# Editing an antibody Fv against a Prolixibacteraceae L-asparaginase

The target is an L-asparaginase from Prolixibacteraceae, possibly just one domain of it, and the binder is an antibody Fv. Every structure and binding effect here comes from computation, not measurement.

Target: MRRTFVLSVILSLFFINGFAQEKITKSEKEHILSLLDKQAEAWNEGNLEKFMETYWKSDKLVFMGSRGPTYGWQATLDSYKKGYPDKTAMGHLKFKILDLNKIDTNTVFLIGRYELTREIGDLAGHFTLVIQMIDGEWVIISDHSSGES

Starting design: VH: EVQLQESGPSLVKPSQTLSLTCSVTGDSVTSDRWSWIRKFPGNKLEYMGYINYFGSTKYHPSLKSRISITRDTSKNQYYLQLNSVTTEDTATYYCASFFDDVWGAGTTVTVSS VL: DIVLTQSPATLSVTPGDSVSLSCRASQSVKDHLHWYQQKSHESPRLLIKYAKRLESGIPSRFSGSGSGTDFTLSINSVETEDFGMYFCQQVKGGLSTFGGGTKLEIK

Predicted starting complex, target first:
């Protein structure tokens, strides 16, 4: 009889704690914004290697574009070099953030919109990022980008 | 399409606080970097500062001691406060979006006794 | 701060003339330079972004050129609706700076 009462109280406290979702801290938001600012700055300098520093240096990195998935950091860089061989093709990148949610302690999900201003024709579209704390750094582990028709 | 509309007083006395509102439609005040820019008599433009996606701000160094930019996400508005104004703060004040490069029509504020 | 110097301060022309407006930066802004038009009682209107890219809806008589420190806005065959103020803006840094403007007025 007495043991059942104690178990019920512990279960109630556990449920209350389980409903508390972790919120992105102010510091985490600033770090994620800094990551995206670094991306845009590197792109706008024409520096794809620096741009790729924001991505997880792993064979497990996923980049999804209109042609399907590219796996791995080097393959993604090589794909960018092929698709954007010079500054004219890269153009000028701007983005806005449409949504940012913390999935767990070390993982955030971001939805954004991009525009590329290019002399050879503008591009625009949307993207999702999974950004994870790995080895003390927030890095992009998955990037799914789409273009507007 | 994003639209911005400035509102607030047209006359403020020296030493008071200037308070302006920017109402944003067609976009969320949390989705972009939102700026305040002013144009002085004589057509000189000054970029005063901005509020970004997450509510962090950056201000012109000459204004840092007097300026505050804030927002209200529920009203989809952002605000300018400029403390301790002088006649040299007389200007037309604009709000602007970074992503779209769109400006409001501006609101003229005169600082005078 | 990056200082932008626009010249001339005023340019008086007859409709049909072709004109060039100058903007010079105190240090390189690469191609991070925008041009705006502002008519009386209107909001500034973006004409040219990134030195050379004509904004959608802007007439093709407007063009931009230059990079680094020296930039030019050209208007081929000025029309009566083109009279007003023209500003350059650098967008290389976190906080922009603007030129002092060129007033384009009817002769």
């Amino acid at each position: 009889m007495r043991r059942t009462f104690v178990l019920s109280v512990i279960l109630s406290l556990f449920f209350i704690n389980g409903f508390a979702q972790e919120k992105i801290t102010k510091s985490e938001k600033e770090h994620i914004l800094s990551l995206l600012d670094k991306q845009a700055e590197a792109w706008n300098e024409g520096n794809l290697e620096k741009f790729m520093e924001t991505y997880w240096k792993s064979d497990k990195l996923v980049f999804m574009g209109s042609r399907g998935p590219t796996y791995g950091w080097q393959a993604t860089l090589d794909s960018y070099k092929k698709g954007y061989p010079d500054k004219t093709a890269m153009g000028h990148l701007k983005f806005k953030i449409l949504d940012l949610n913390k999935i767990d302690t070390n993982t955030v999900f971001l939805i954004g919109r991009y525009e590329l201003t290019r002399e050879i024709g503008d591009l625009a579209g949307h993207f999702t990022l999974v950004i994870q704390m790995i080895d003390g750094e927030w890095v992009i582990i998955s990037d799914h980008s789409s273009g507007e028709s | 399409e994003v639209q911005l509309q400035e509102s607030g007083p047209s006359l403020v006395k020296p030493s008071q606080t200037l308070s302006l509102t920017c109402s944003v439609t067609g976009d969320s005040v949390t989705s972009d970097r939102w700026s305040w820019i002013r144009k002085f008599p004589g057509n000189k433009l000054e970029y005063m500062g901005y509020i970004n996606y997450f509510g962090s701000t950056k201000y012109h160094p000459s204004l840092k001691s007097r300026i505050s930019i804030t927002r209200d996400t529920s009203k989809n508005q952002y605000y300018l406060q400029l403390n301790s104004v002088t006649t040299e703060d007389t200007a037309t004040y604009y709000c602007a979006s970074f992503f779209d490069d769109v400006w409001g029509a501006g609101t003229t504020v005169t600082v005078s006794s | 701060d990056i200082v932008l110097t626009q010249s001339p301060a005023t340019l008086s022309v007859t409709p049909g003339d072709s004109v060039s407006l100058s903007c010079r930066a105190s240090q390189s802004v690469k191609d991070h330079l925008h041009w705006y038009q502002q008519k009386s009682h209107e909001s500034p209107r973006l004409l040219i972004k990134y030195a050379k890219r004509l904004e959608s809806g802007i007439p093709s008589r407007f063009s931009g050129s230059g990079s680094g420190t020296d930039f030019t806005l050209s208007i081929n065959s000025v029309e009566t609706e083109d009279f007003g103020m023209y500003f350059c803006q650098q967008v290389k840094g976190g906080l922009s700076t603007f030129g002092g403007g060129t007033k384009l007025e009817i002769k």

Residues are numbered sequentially along each chain, without a standard antibody scheme.

In the starting model, heavy-chain CDR-H2 rests against a target helix carrying Lys29, Glu30 and Leu33 and reaches the neighbouring strand at Ile97. CDR-H1 and CDR-H3 meet that strand between Lys94 and Ile97, where heavy-chain aspartates pair with target lysines. The light chain covers the target's His92 and Thr117 and extends to a loop containing Asp122.

## 1. Light-chain Tyr50→Asp

Should Tyr50→Asp be adopted, the target is predicted to be held far more weakly. The tyrosine, in CDR-L2, lies against the target's His92 and Thr117, whereas the mutant cannot be placed on the target with confidence. A short, charged aspartate probably cannot cover the surface that the ring does. The starting design stays.

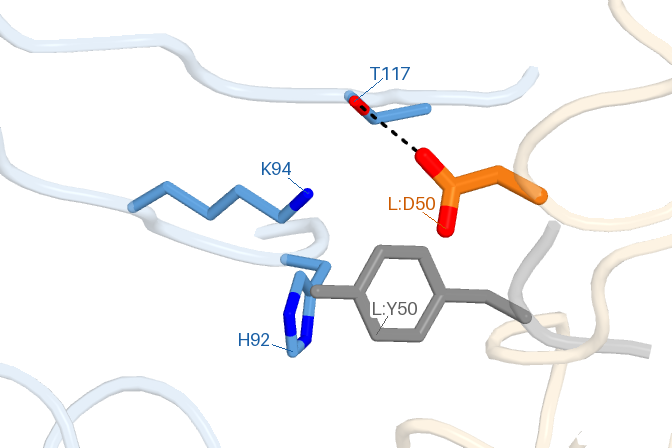
Light-chain Tyr50→Asp near target His92, Lys94 and Thr117, with the old side chain gray, the new one orange and target residues blue. Dashes in these pictures mark polar contacts in a single prediction; some don't hold up in repeat predictions, and the text doesn't count them.

## 2. Heavy-chain Asp27→Tyr

Consider Asp27→Tyr. Relative to the starting design, predicted affinity is sharply lowered. This CDR-H1 aspartate forms a salt bridge with the target's Lys96, which a neutral tyrosine cannot do. Losing the charge pair is a plausible cause, although the mutant's position is too uncertain to show what the ring does instead. The edit is dropped.

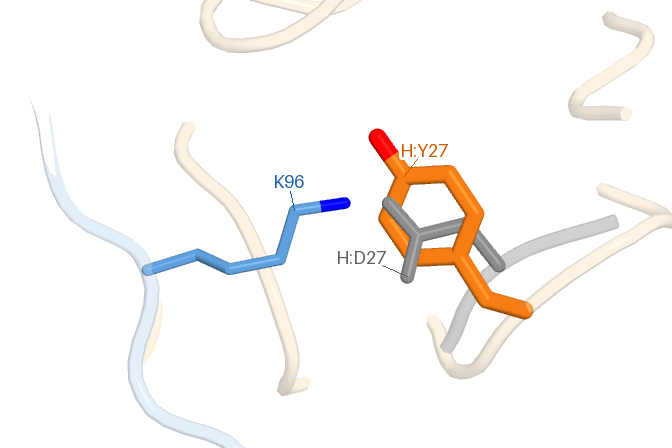
Heavy-chain Asp27→Tyr beside target Lys96, with the mutant laid onto the earlier design's pose.

## 3. Light-chain Tyr50→Arg

If Tyr50→Arg is made, binding is expected to be much poorer. The packing on the target's His92 and Thr117 again gives way to an unreliable model. Since both a negative and a positive replacement lose, the site seems to prefer a neutral ring to either charge. Tyrosine remains.

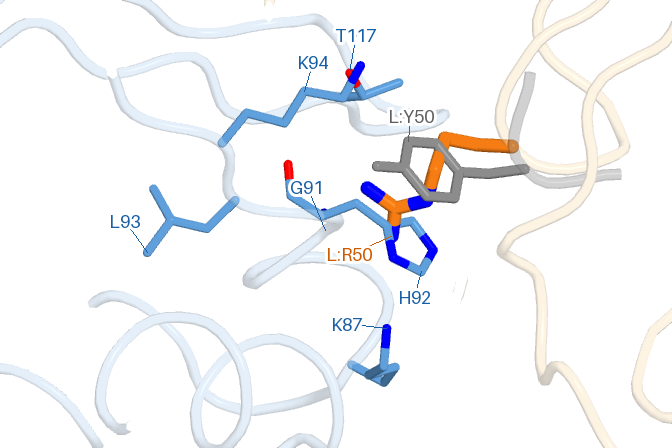
Light-chain Tyr50→Arg near target His92, Lys94 and Thr117, overlaid on the earlier design's pose.

## 4. Light-chain Gly94→Lys

One would expect the Gly94→Lys mutant to bind more tightly than the starting design. The glycine, in CDR-L3, has no side chain and makes no lasting contact. Lysine reaches the target helix and forms a salt bridge with Asp37. The gain probably comes from adding a charge pair at a position with no contact to lose. This mutant becomes the best design so far.

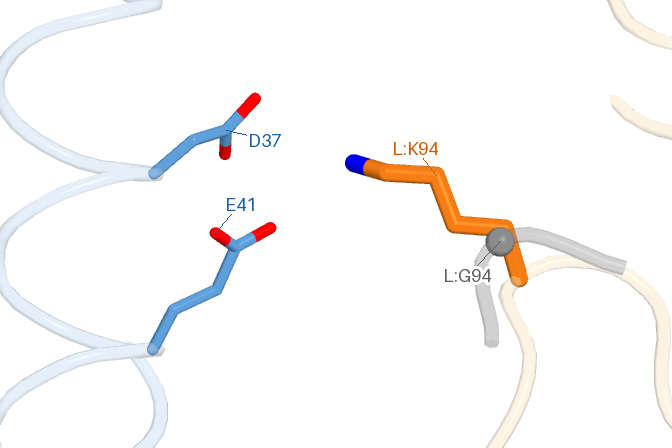
Light-chain Gly94→Lys with target Asp37 and Glu41.

## 5. Heavy-chain Asp101→Asn

The Asp101→Asn mutant, set against the best design so far, is predicted to be a far weaker binder. The CDR-H3 aspartate makes a salt bridge with the target's Lys94, and without it no dependable binding arrangement emerges. Asparagine has nearly the same size and shape but is neutral, which points to the charge as the feature that matters. Aspartate is kept.

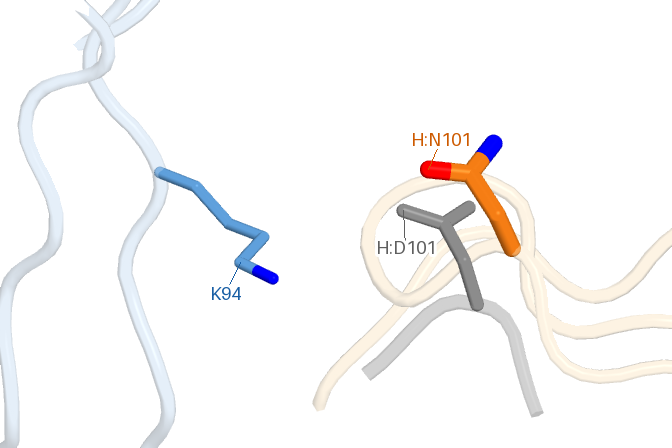
Heavy-chain Asp101→Asn beside target Lys94.

## 6. Heavy-chain Tyr53→Leu

Judged against the best design so far, the Tyr53→Leu mutant's modelled hold is much looser. This CDR-H2 tyrosine spans the target's helix and strand, touching Leu33 and Ile97 and hydrogen bonding to the backbone of Phe95. The mutant's placement is uncertain. Leucine is hydrophobic but shorter and not flat, so it may fail to fill the same space. The edit is discarded.

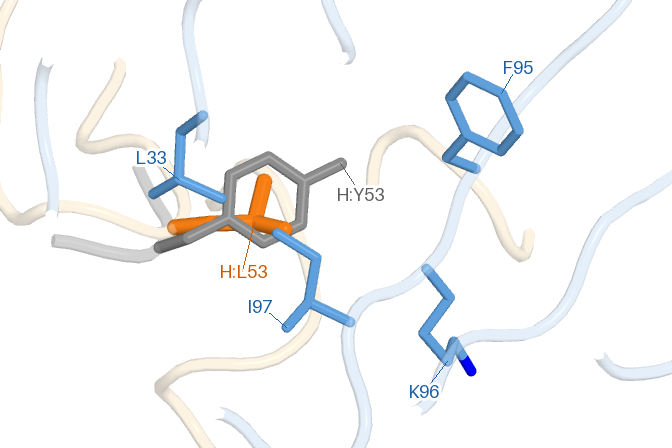
Heavy-chain Tyr53→Leu near target Leu33, Phe95, Lys96 and Ile97, superimposed on the earlier design's pose.

## 7. Heavy-chain Asp27→Tyr

Should Asp27→Tyr be adopted now that light-chain Lys94 is present, the prediction is that the target will be held more weakly. This time the model shows the tyrosine resting against the target's Lys96 in place of the salt bridge. A ring can lie along a lysine's hydrocarbon stem, but that appears to be worth less than pairing with its charge. The loss is milder than in mutant 2, but aspartate still stays.

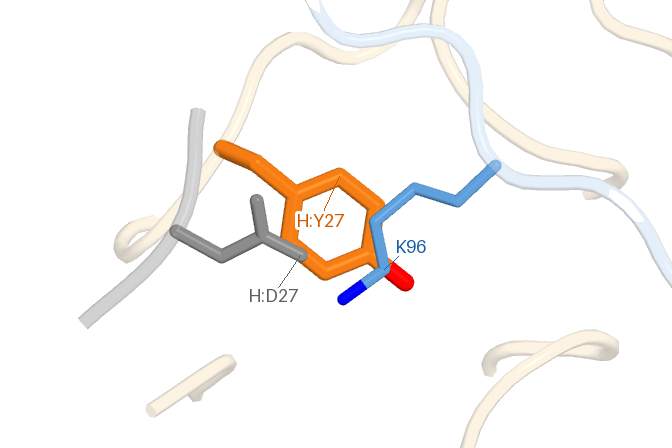
Heavy-chain Asp27→Tyr next to target Lys96.

## 8. Heavy-chain Phe99→Ser

Consider Phe99→Ser. Computed affinity falls far below that of the best design so far. The CDR-H3 phenylalanine lies across the target's sheet, touching Lys94, Phe95, Lys96, Arg113 and Glu115. Though mostly charged at their tips, these residues offer nonpolar stems for a ring to rest on. Small, polar serine presumably leaves that surface uncovered, and the mutant has no trustworthy pose. Phenylalanine is retained.

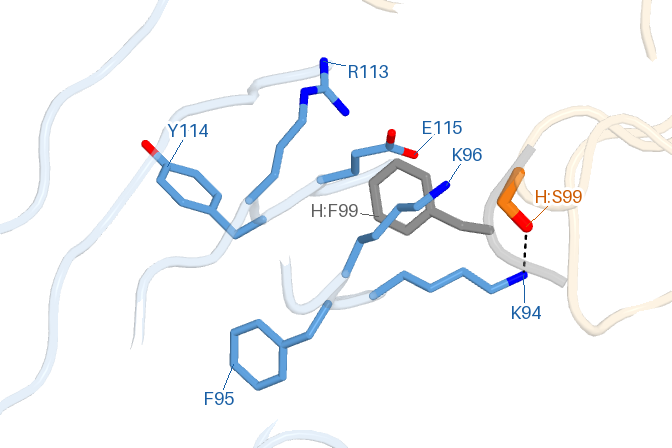
Heavy-chain Phe99→Ser among target Lys94, Phe95, Lys96, Arg113, Tyr114 and Glu115.

## 9. Heavy-chain Ser56→Phe

If Ser56→Phe is made, binding is predicted to be better. This CDR-H2 serine hydrogen bonds to the target's Glu30 in the starting model, but only grazes it in the best design so far. Phenylalanine settles along the helix against Lys26, Lys29, Glu30 and Leu33. Trading a marginal contact for broad coverage of a leucine and nearby side-chain stems likely explains the gain. The edit is carried forward alongside light-chain Lys94.

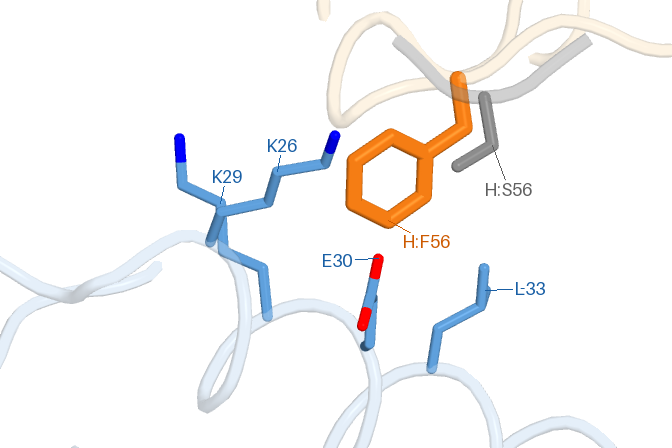
Heavy-chain Ser56→Phe with target Lys26, Lys29, Glu30 and Leu33.

## 10. Heavy-chain Phe99→Ile

One would expect the Phe99→Ile mutant to bind far more weakly than the best design so far. The ring here covers the target's Lys94 to Lys96 and Arg113 to Glu115, while the isoleucine version cannot be positioned reliably. Together with the serine result, this suggests that hydrophobicity alone is not enough and that the sheet suits a broad, flat side chain. The edit is not kept.

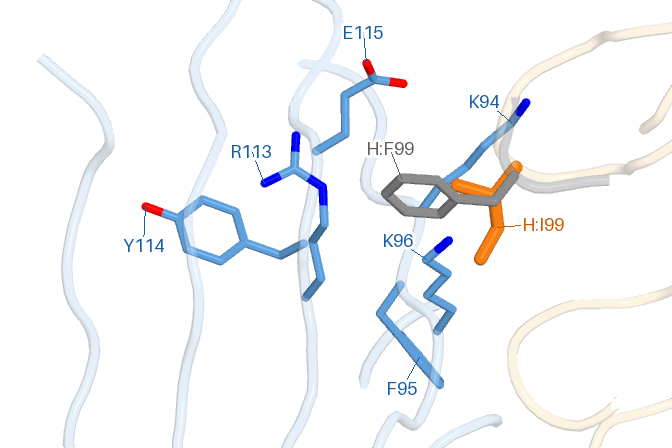
Heavy-chain Phe99→Ile near target Lys94 to Lys96 and Arg113 to Glu115, laid onto the earlier design's pose.

## 11. Heavy-chain Phe56→Arg

The Phe56→Arg mutant is modelled as a much weaker binder than the best design so far. The packing on the target's Lys26, Lys29, Glu30 and Leu33 disappears, and arginine finds no stable partner, not even Glu30. The nearby lysines may disfavor another positive charge. Elsewhere, heavy-chain Asp27 gains packing against the target's Lys96 and light-chain Lys52 pairs with its Glu119, apparently without making up the loss. Phenylalanine stays.

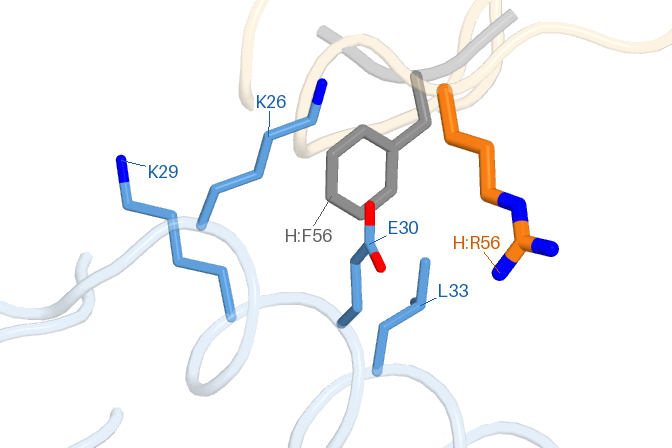
Heavy-chain Phe56→Arg beside target Lys26, Lys29, Glu30 and Leu33.

## 12. Light-chain Arg53→Ile/Gly93→Asn

Judged against the best design so far, the Arg53→Ile/Gly93→Asn mutant's predicted hold is firmer. In CDR-L2, arginine touches the target's Thr117 and forms a salt bridge with Asp122. Isoleucine gives up that bridge but lies against Thr117, Arg118 and Glu119. Position 93, in CDR-L3, has no persistent target contact before or after.

Wider packing on the target loop may outweigh the lost charge pair, but asparagine could also act indirectly by restricting CDR-L3. Neither edit is tested alone, so the credit cannot be assigned. Both are carried forward.

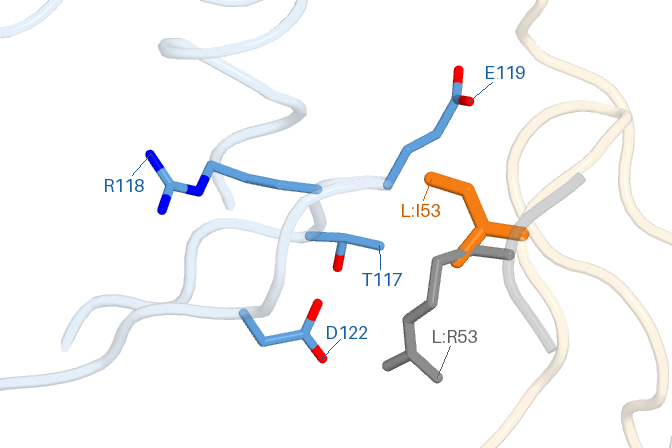
Light-chain Arg53→Ile with target Thr117, Arg118, Glu119 and Asp122.

## 13. Heavy-chain Phe98→Lys/light-chain Asp31→His

Should Phe98→Lys/Asp31→His be adopted, the target is expected to be held far more weakly. Phe98, in CDR-H3, rests on the target's Lys94 and hydrogen bonds to it through its own backbone. Asp31, in CDR-L1, hydrogen bonds to the target's His92. Neither replacement keeps a consistent contact.

The rest of the heavy chain also shifts its contacts. Its Ser31 loses a backbone hydrogen bond with the target's Ile97, and its Phe54 leaves Ile32 and Leu36. In exchange, heavy-chain Arg33 pairs with the target's Asp37, and heavy-chain Tyr53 regains contact with Lys96 and the Phe95 backbone. Repulsion between the new lysine and the target's Lys94 may contribute to the loss, but either edit could be responsible. Both are dropped.

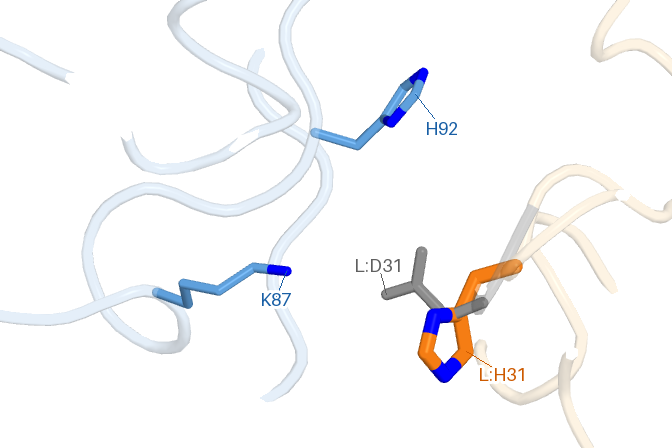
Light-chain Asp31→His near target Lys87 and His92.

## 14. Heavy-chain Tyr53→Leu

Consider Tyr53→Leu again. Relative to the best design so far, predicted affinity is greatly lowered, and the mutant's placement is once more in doubt. In this background the tyrosine touches the target's Leu33 and Ile97 without the hydrogen bond to Phe95. That leucine still loses suggests the ring's size and shape matter in their own right. Tyrosine is kept.

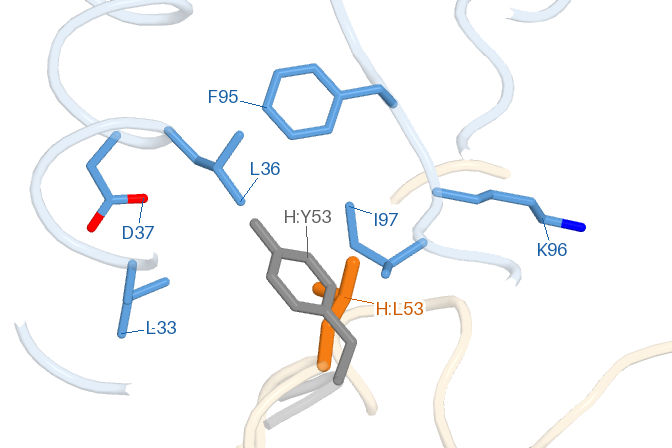
Heavy-chain Tyr53→Leu near target Leu33, Leu36, Phe95 and Ile97, overlaid on the earlier design's pose.

## The resulting design

The best design overall is mutant 12, which carries heavy-chain Ser56→Phe and light-chain Arg53→Ile/Gly93→Asn/Gly94→Lys. It is predicted to bind far better than the starting design, and its interface is modelled with confidence.

Final design: VH: EVQLQESGPSLVKPSQTLSLTCSVTGDSVTSDRWSWIRKFPGNKLEYMGYINYFGFTKYHPSLKSRISITRDTSKNQYYLQLNSVTTEDTATYYCASFFDDVWGAGTTVTVSS VL: DIVLTQSPATLSVTPGDSVSLSCRASQSVKDHLHWYQQKSHESPRLLIKYAKILESGIPSRFSGSGSGTDFTLSINSVETEDFGMYFCQQVKNKLSTFGGGTKLEIK

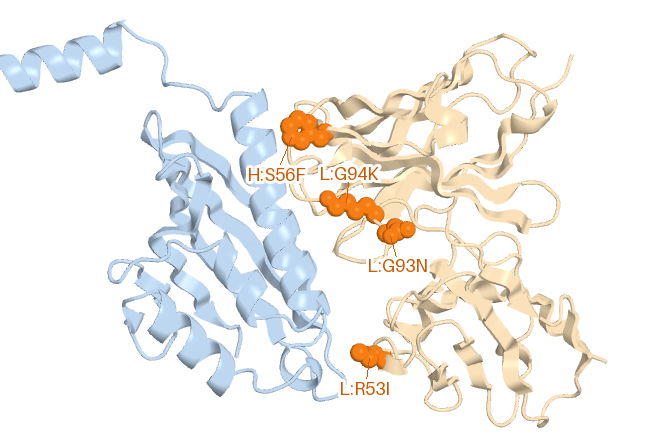
The whole final complex, with the target pale blue, the binder pale orange and side chains that differ from the start shown as orange spheres.

## What this target wants from a binder

The predictions favor aromatic rings over the target's helix and sheet: heavy-chain Tyr53 between Leu33 and Ile97, heavy-chain Phe56 along the helix, heavy-chain Phe99 across the strands, and light-chain Tyr50 on His92 and Thr117. Heavy-chain Phe54 also lies on the helix, though it is never varied.

They also favor specific charge pairs, with heavy-chain Asp27 and Asp101 facing the target's Lys96 and Lys94, and light-chain Lys94 facing its Asp37. Light-chain Ile53 and Asn93 are supported only as a pair, as is keeping heavy-chain Phe98 and light-chain Asp31.

The changes to avoid, on these predictions, are neutralizing heavy-chain Asp27 or Asp101 and exchanging the tested rings for smaller or charged side chains, even hydrophobic ones such as leucine or isoleucine. The clearest room for predicted gains lies where a small residue does little and a larger, chemically matched one can reach the target.